Scientist: The target is Protein S100: METPLEKALTTMVTTFHKYSAREGSKLTLSRKELKELIKKELCLGEMKESSIDDLMKSLDKNSDQEIDFKEYSVFLSTLCMAYNDFFLEDSQ

The starting antibody Fv, numbered sequentially along each chain, is: VH: QVQLVQSGAEVKKPGASVKVSCKAFGYSFLLRNIHWVRQAPGQGLEWVGWIFPLLGLTRYAQKFQGRVTMTRDTSISTAYMELSRLRSDDTAVYYCARGGESNGLAGESWGQGTMVTVSS VL: DIQMTQSPSSVSASVGDRVTIACQASQYISNKLNWYQQRPGKAPQLLIYAASNLHSGVPSRFSGSGSGTDFTLTINSLQPEDFATYYCQQTYYANKTFGGGTKLEIK

The two are predicted to dock like this:
Amino acid sequence: METPLEKALTTMVTTFHKYSAREGSKLTLSRKELKELIKKELCLGEMKESSIDDLMKSLDKNSDQEIDFKEYSVFLSTLCMAYNDFFLEDSQ
Amino acid sequence: QVQLVQSGAEVKKPGASVKVSCKAFGYSFLLRNIHWVRQAPGQGLEWVGWIFPLLGLTRYAQKFQGRVTMTRDTSISTAYMELSRLRSDDTAVYYCARGGESNGLAGESWGQGTMVTVSS
Amino acid sequence: DIQMTQSPSSVSASVGDRVTIACQASQYISNKLNWYQQRPGKAPQLLIYAASNLHSGVPSRFSGSGSGTDFTLTINSLQPEDFATYYCQQTYYANKTFGGGTKLEIK
Repeated sequence: METPLEKALTTMVTTFHKYSAREGSKLTLSRKELKELIKKELCLGEMKESSIDDLMKSLDKNSDQEIDFKEYSVFLSTLCMAYNDFFLEDSQ
Repeated sequence: QVQLVQSGAEVKKPGASVKVSCKAFGYSFLLRNIHWVRQAPGQGLEWVGWIFPLLGLTRYAQKFQGRVTMTRDTSISTAYMELSRLRSDDTAVYYCARGGESNGLAGESWGQGTMVTVSS
Repeated sequence: DIQMTQSPSSVSASVGDRVTIACQASQYISNKLNWYQQRPGKAPQLLIYAASNLHSGVPSRFSGSGSGTDFTLTINSLQPEDFATYYCQQTYYANKTFGGGTKLEIK
């Protein structure tokens, strides 16, 4: 039986491949694929091209203008850390 | 070279609102918290809150809850802090500061500050 | 609410001296304590994060220690440019509380 955490991990992986398989290399996200992933899966709305460029620069550590699975995983971890800080308790 | 550039000084009357801007340069605006910190003349530093630009998530110090709103415009890499129903004890320099890569780090790089004066 | 108490509130010292500044949290904060320097008329600058880690570019004469509730900032061989006010800040809780500050004056 798959636990909720295992399902979340599976969802992260299958989401990457859903978008990376659309064009170009099936093992990486292109700029276009990343844009669509963010728009549709993270509900962040329309992003300006300059914002997508900034995000690509931050994520694309090897400067090949594509996002491999490792870089995608770091991106998701960054989002998790932002949510974690949001859920910190106030002091008593 | 990371740089945060804030809007100019403001003079306001009690009861008004002020909106301070903070434009980011030299890093990915979306992925680092922006904190707001104020300092009344001759006084210490006081944390106001933070915003995470990508998601628009915010947390405010309880003292400011209900009077402060933090927003951003991702298209121009700019964060905003708006404080409403101003009183004379809101007179302070307001700083924006970029958080570190870890969520526990606040104030790795700072803007130049914006003086807000509230007087009748 | 958590209180961050700095002591002393001010200190006078000579160039070359060792200065120690204390910061006490009213509640447990692990090592989630930052130190900032603010020179007159300037924005604050980060010195130390997570109690003991020097921020990039900070001279090695600065050091931090402590965990839990009691923290110290130490300046070895005080220099004229170290004339400033020093603040601690906890980041363990959602409200990122600063200490009241310690003003360091050079004799």

Colleague: All structures and outcomes here are computed predictions for the binding interface, not measurements.

Scientist: With H: and L: marking the antibody's heavy and light chains, and target residues unprefixed, what is the predicted binding consequence of L:A94I?

Colleague: A decline. L:Ala94, in CDR-L3, rests against Leu88 and shares a backbone hydrogen bond with Glu89. The isoleucine variant cannot be placed reliably, so crowding by its branched side chain is only a guess. The starting design remains our baseline, the best so far.

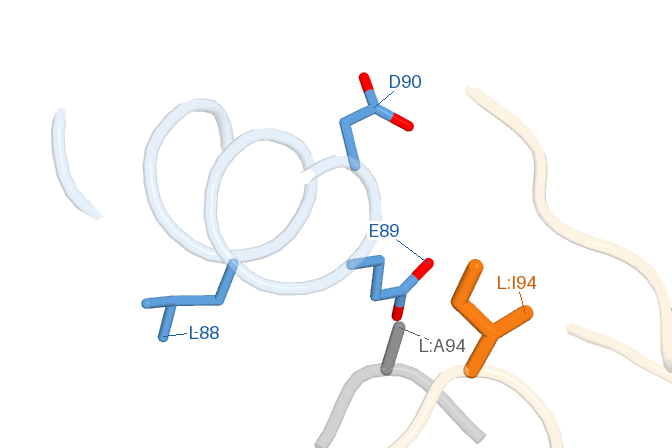
L:A94I is shown with the old side chain gray, the new one orange, and target Leu88, Glu89 and Asp90 blue. These views use one predicted model apiece and draw its polar contacts as dashes; only those that persist from model to model count as bonds in the text.

Scientist: What is the verdict on H:N103L: tighter, looser or the same?

Colleague: Predicted to be about the same, so the baseline stays. H:Asn103, in CDR-H3, hydrogen-bonds to the Met81 backbone and lies against Met81 and Asp85. Leucine makes no consistent contact. Elsewhere, H:Ser28 meets Asp54 and H:Leu30 meets Met47, while H:Leu55 leaves Leu44, so gains may offset losses.

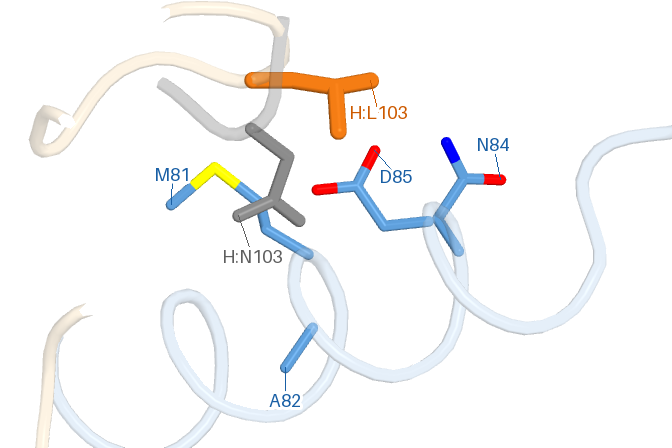
H:N103L is shown beside target Met81, Ala82, Asn84 and Asp85.

Scientist: Is H:N103I expected to enhance or reduce affinity?

Colleague: It is expected to do neither, and asparagine stays. Isoleucine gives up the hydrogen bond but touches Met81, Ala82 and Asp85. With three side chains faring alike, this position seems to contribute little.

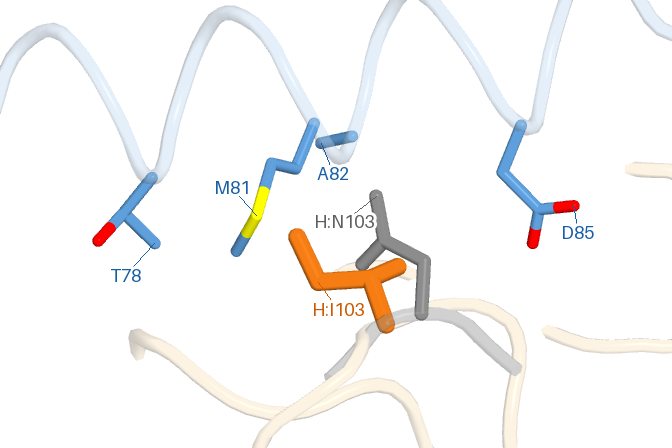
H:N103I is shown beside target Thr78, Met81, Ala82 and Asp85.

Scientist: Is H:T58I going to bind worse?

Colleague: No, it is predicted to bind better and becomes the baseline. Threonine and isoleucine both only graze Phe86 from this CDR-H2 position, so the contacts don't explain the gain.

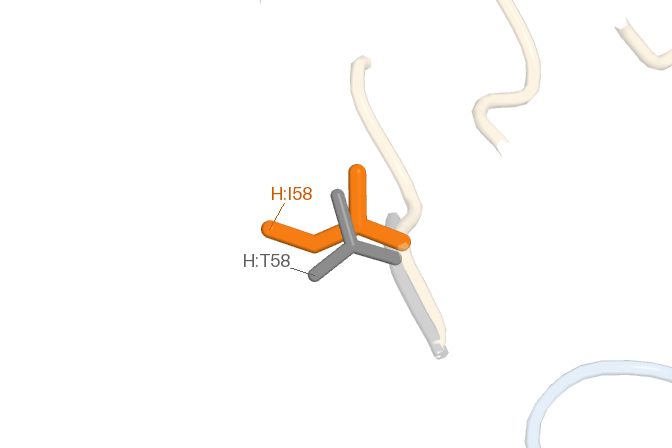
H:T58I is shown with no target residue close enough to draw.

Scientist: Is the antibody a worse binder after H:L54Q?

Colleague: Yes, far worse in the prediction, so leucine stays. H:Leu54, in CDR-H2, nestles against Leu44 and Phe75. The glutamine variant has no dependable modelled arrangement, but a polar amide probably suits those hydrophobic neighbours poorly.

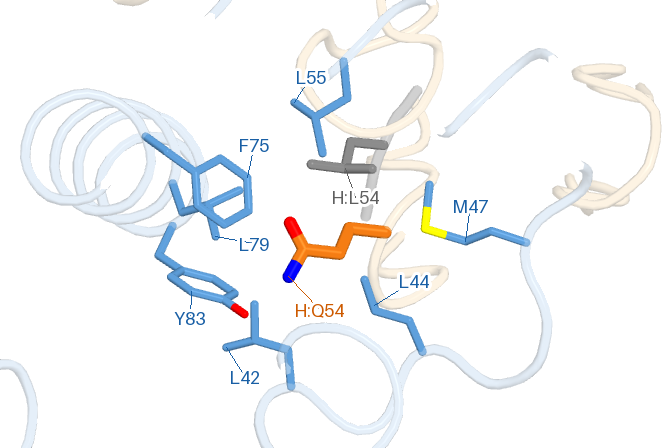
H:L54Q is shown among target residues including Leu44, Met47, Phe75 and Leu79.

Scientist: How does H:W50F bind compared with the baseline?

Colleague: More weakly, as modelled, so it is dropped. H:Trp50, in CDR-H2, spans Asp85 and Phe86, whereas the smaller phenylalanine reaches only Asp85. The salt bridge from L:Lys96 to Asp85 and the contact of H:Leu57 with Ala82 also disappear, although L:Asn95 gains Asp90. The broader ring seems to support neighbouring contacts.

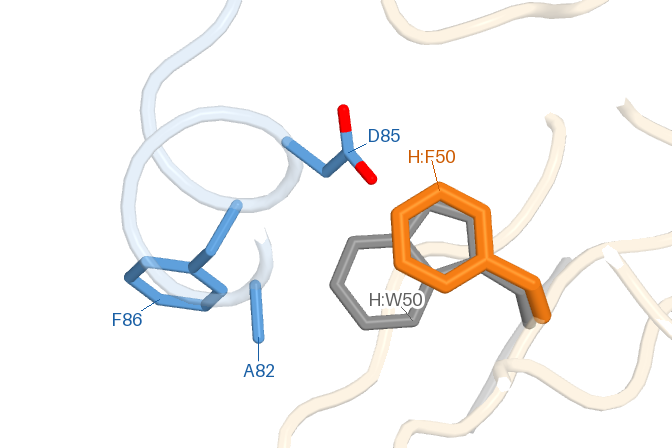
H:W50F is shown beside target Ala82, Asp85 and Phe86.

Scientist: Briefly, what does L:Y93L do to binding?

Colleague: It brings a large predicted decline, so tyrosine stays. L:Tyr93, in CDR-L3, lies against Ser91, while leucine contacts Glu89 and Asp90. H:Arg59 swaps its Asp90 salt bridge for one with Glu89 and loses its hydrogen bond to the Leu88 backbone, and H:Asn33 loses its bond to Asp85. Despite new backbone bonds from the light chain, the target's tail apparently settles less favorably.

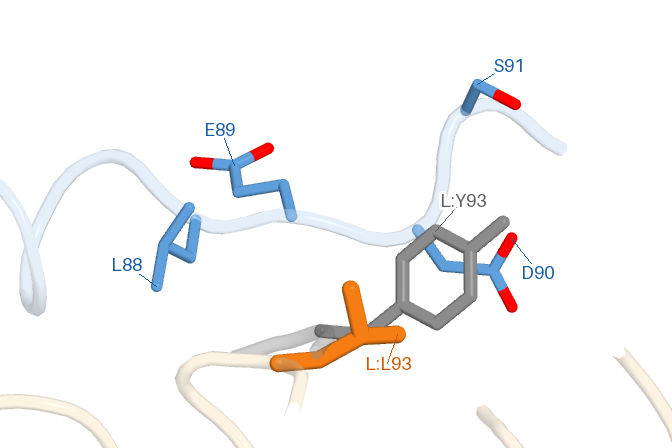
L:Y93L is shown beside target Leu88, Glu89, Asp90 and Ser91.

Scientist: Is binding tighter, looser or the same with H:L30Q?

Colleague: Predicted to be tighter, and the mutation joins the baseline. H:Leu30, in CDR-H1, only brushes Met47, Ser51 and Leu55, whereas glutamine hydrogen-bonds to the Ser51 backbone. H:Ser28 also gains a bond to Ser58, and the backbone of framework H:Ser75 bonds to Ser50 and Ser51. The amide may anchor a polar network along this helix.

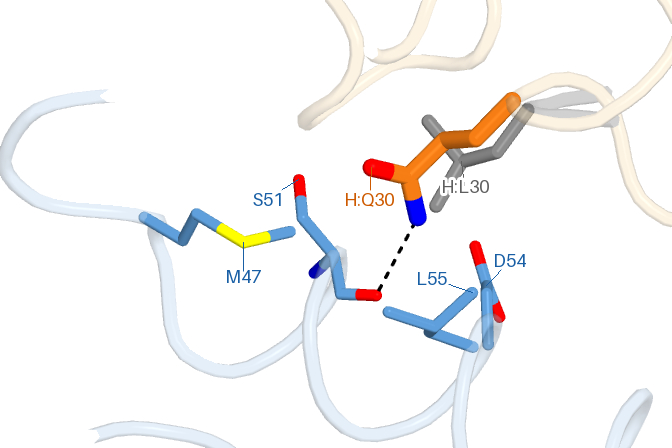
H:L30Q is shown beside target Met47, Ser51, Asp54 and Leu55.

Scientist: Should we expect L:K96Y to enhance or reduce affinity?

Colleague: It is expected to reduce it greatly, so lysine stays. L:Lys96, in CDR-L3, forms a salt bridge with Asp85 in the starting design, but merely skims Leu88 in this baseline. The tyrosine variant's placement is uncertain. Lost charge or added bulk could matter, but the contacts don't settle it.

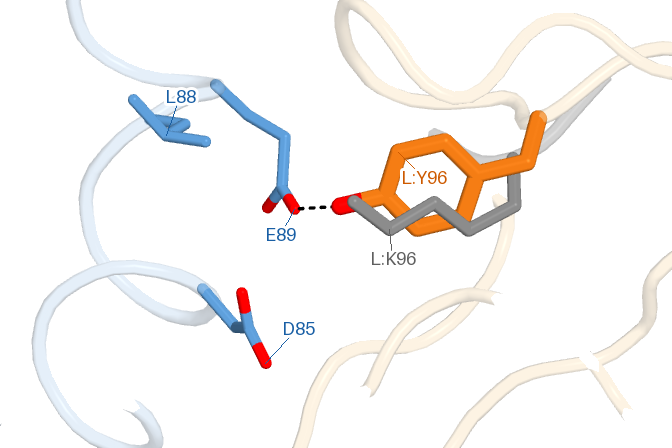
L:K96Y is shown beside target Asp85, Leu88 and Glu89.

Scientist: Will H:L54F bind the target worse?

Colleague: No, better by prediction, and it is carried forward. Leucine here touches Leu44, Met47 and Phe75, while phenylalanine reaches Ile38, Leu42, Leu44, Phe75 and Leu79, suggesting that it fills a hydrophobic pocket more completely. H:Ser28 and the H:Phe29 backbone also gain hydrogen bonds to Asp54, though H:Ser28 trades its Ser58 bond for packing and H:Leu55 loses Leu44.

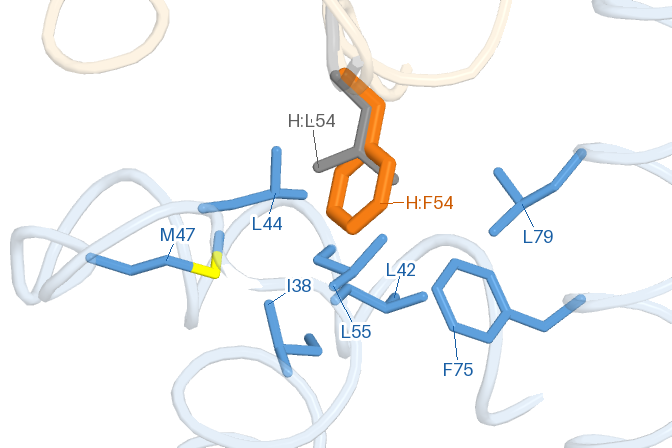
H:L54F is shown among target residues including Ile38, Leu42, Leu44, Phe75 and Leu79.

Scientist: Is the antibody worse than that baseline after H:F54E?

Colleague: Yes, its computed binding is far worse, and phenylalanine stays. No trustworthy structure emerges for this variant. Replacing the ring's hydrophobic contacts with a buried charge is probably costly, which agrees with the glutamine round at this position.

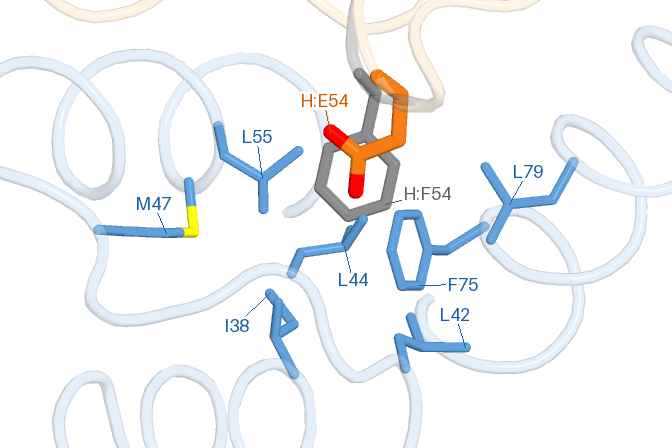
H:F54E is laid onto the earlier design's pose, among target residues including Ile38, Leu42, Leu44 and Phe75.

Scientist: How does H:L57I compare with the baseline?

Colleague: It is modelled to bind more weakly and is not kept. Both side chains contact Ala82, Tyr83 and Phe86 from CDR-H2, and H:Phe54 even gains Met47. The contacts don't account for the decline, though branching nearer the backbone may fit less well.

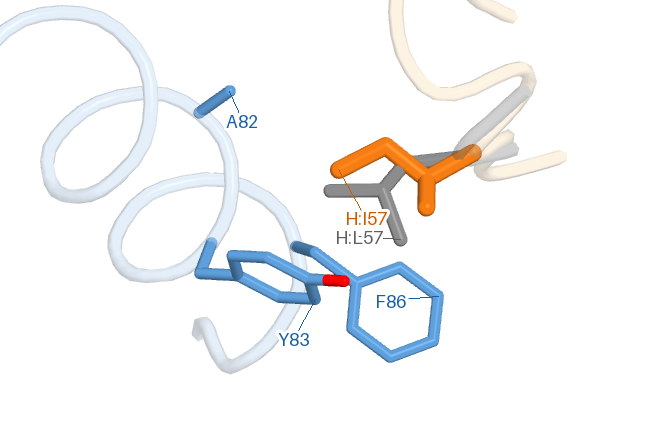
H:L57I is shown beside target Ala82, Tyr83 and Phe86.

Scientist: What is the predicted consequence of H:I58T?

Colleague: Decline. Either residue again scarcely reaches Phe86. This reversal supports keeping isoleucine, although the reason remains unclear.

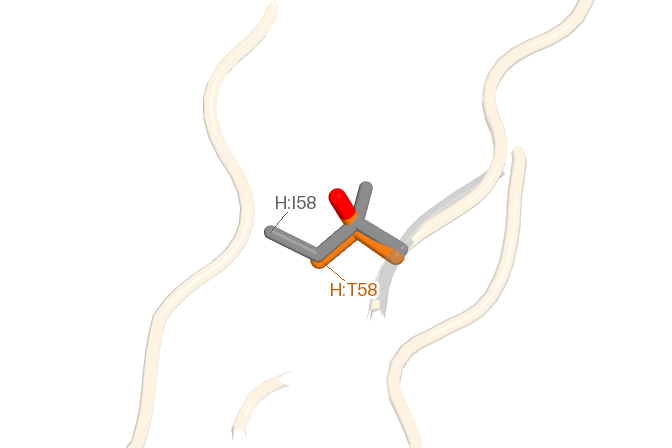
H:I58T is shown with no target residue near enough to draw.

Scientist: What about H:Q30I: tighter, looser or the same?

Colleague: Much looser in the prediction, so glutamine stays. Isoleucine leans on Leu55, but its side chain cannot hydrogen-bond to the Ser51 backbone, and H:Ser75 loses its Ser51 bond too. New contacts of H:Phe54 with Met47 and H:Leu55 with Leu44 apparently cannot compensate. As with leucine, a hydrophobic group seems less useful here than an amide.

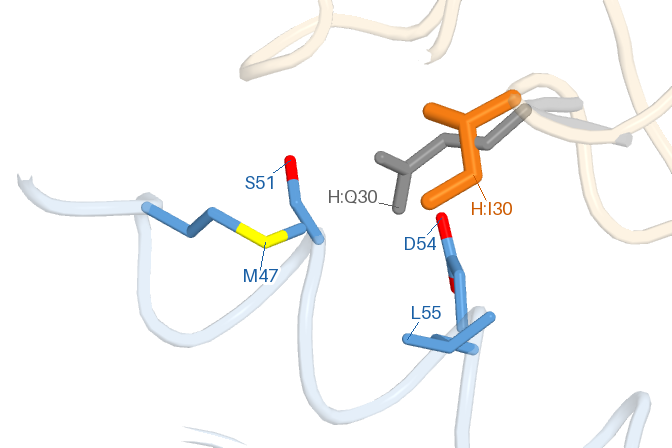
H:Q30I is shown beside target Met47, Ser51, Asp54 and Leu55.

Scientist: Is L:A94E expected to be affinity-enhancing or affinity-reducing?

Colleague: Expected to be strongly reducing, so alanine stays. Glutamate keeps the backbone bond with Glu89 but loses alanine's Leu88 contact and puts negative charge near Asp90. H:Arg59 loses both its Asp90 salt bridge and its bond to the Leu88 backbone. Repulsion probably contributes, and the isoleucine round suggests that size matters too.

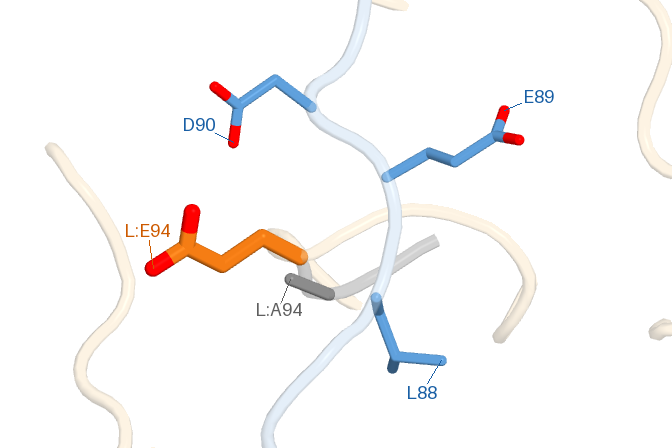
L:A94E is shown beside target Leu88, Glu89 and Asp90.

Scientist: Which design is best overall?

Colleague: H:L30Q+H:L54F+H:T58I, which has a confidently modelled interface and is predicted to bind far better than the start: VH: QVQLVQSGAEVKKPGASVKVSCKAFGYSFQLRNIHWVRQAPGQGLEWVGWIFPFLGLIRYAQKFQGRVTMTRDTSISTAYMELSRLRSDDTAVYYCARGGESNGLAGESWGQGTMVTVSS VL: DIQMTQSPSSVSASVGDRVTIACQASQYISNKLNWYQQRPGKAPQLLIYAASNLHSGVPSRFSGSGSGTDFTLTINSLQPEDFATYYCQQTYYANKTFGGGTKLEIK

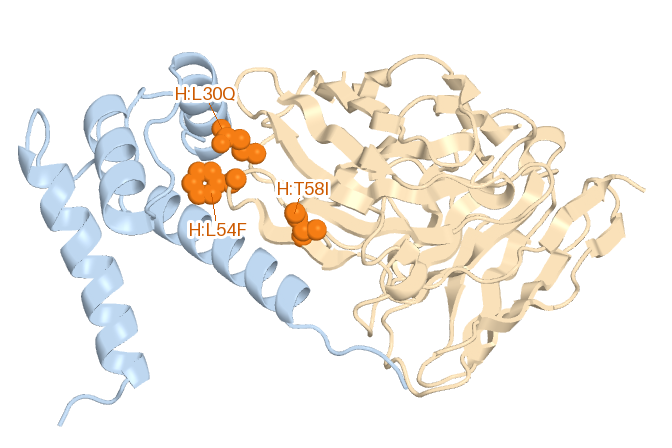
The final complex is shown with the target pale blue, the binder pale orange, and the side chains changed by H:L30Q+H:L54F+H:T58I as orange spheres.

Scientist: What does this target want from a binder?

Colleague: The predictions favor a hydrophobic core built on CDR-H2. That means aromatic H:Phe54 in the pocket around Leu44 and Phe75, broad H:Trp50 across Asp85 and Phe86, and H:Leu57 against Tyr83. They also prefer H:Ile58 to threonine, for no evident reason.

Beside that core, they favor hydrogen-bonding H:Gln30 at Ser51. Along the acidic tail, they favor small L:Ala94, aromatic L:Tyr93 and a preserved salt bridge from H:Arg59 to Asp90. H:Asn103 tolerates leucine or isoleucine without benefit.

They disfavor polar or charged replacements for H:Phe54, aliphatic ones for H:Gln30, a smaller ring for H:Trp50, isoleucine for H:Leu57, tyrosine for L:Lys96, and bulk or negative charge in place of L:Ala94.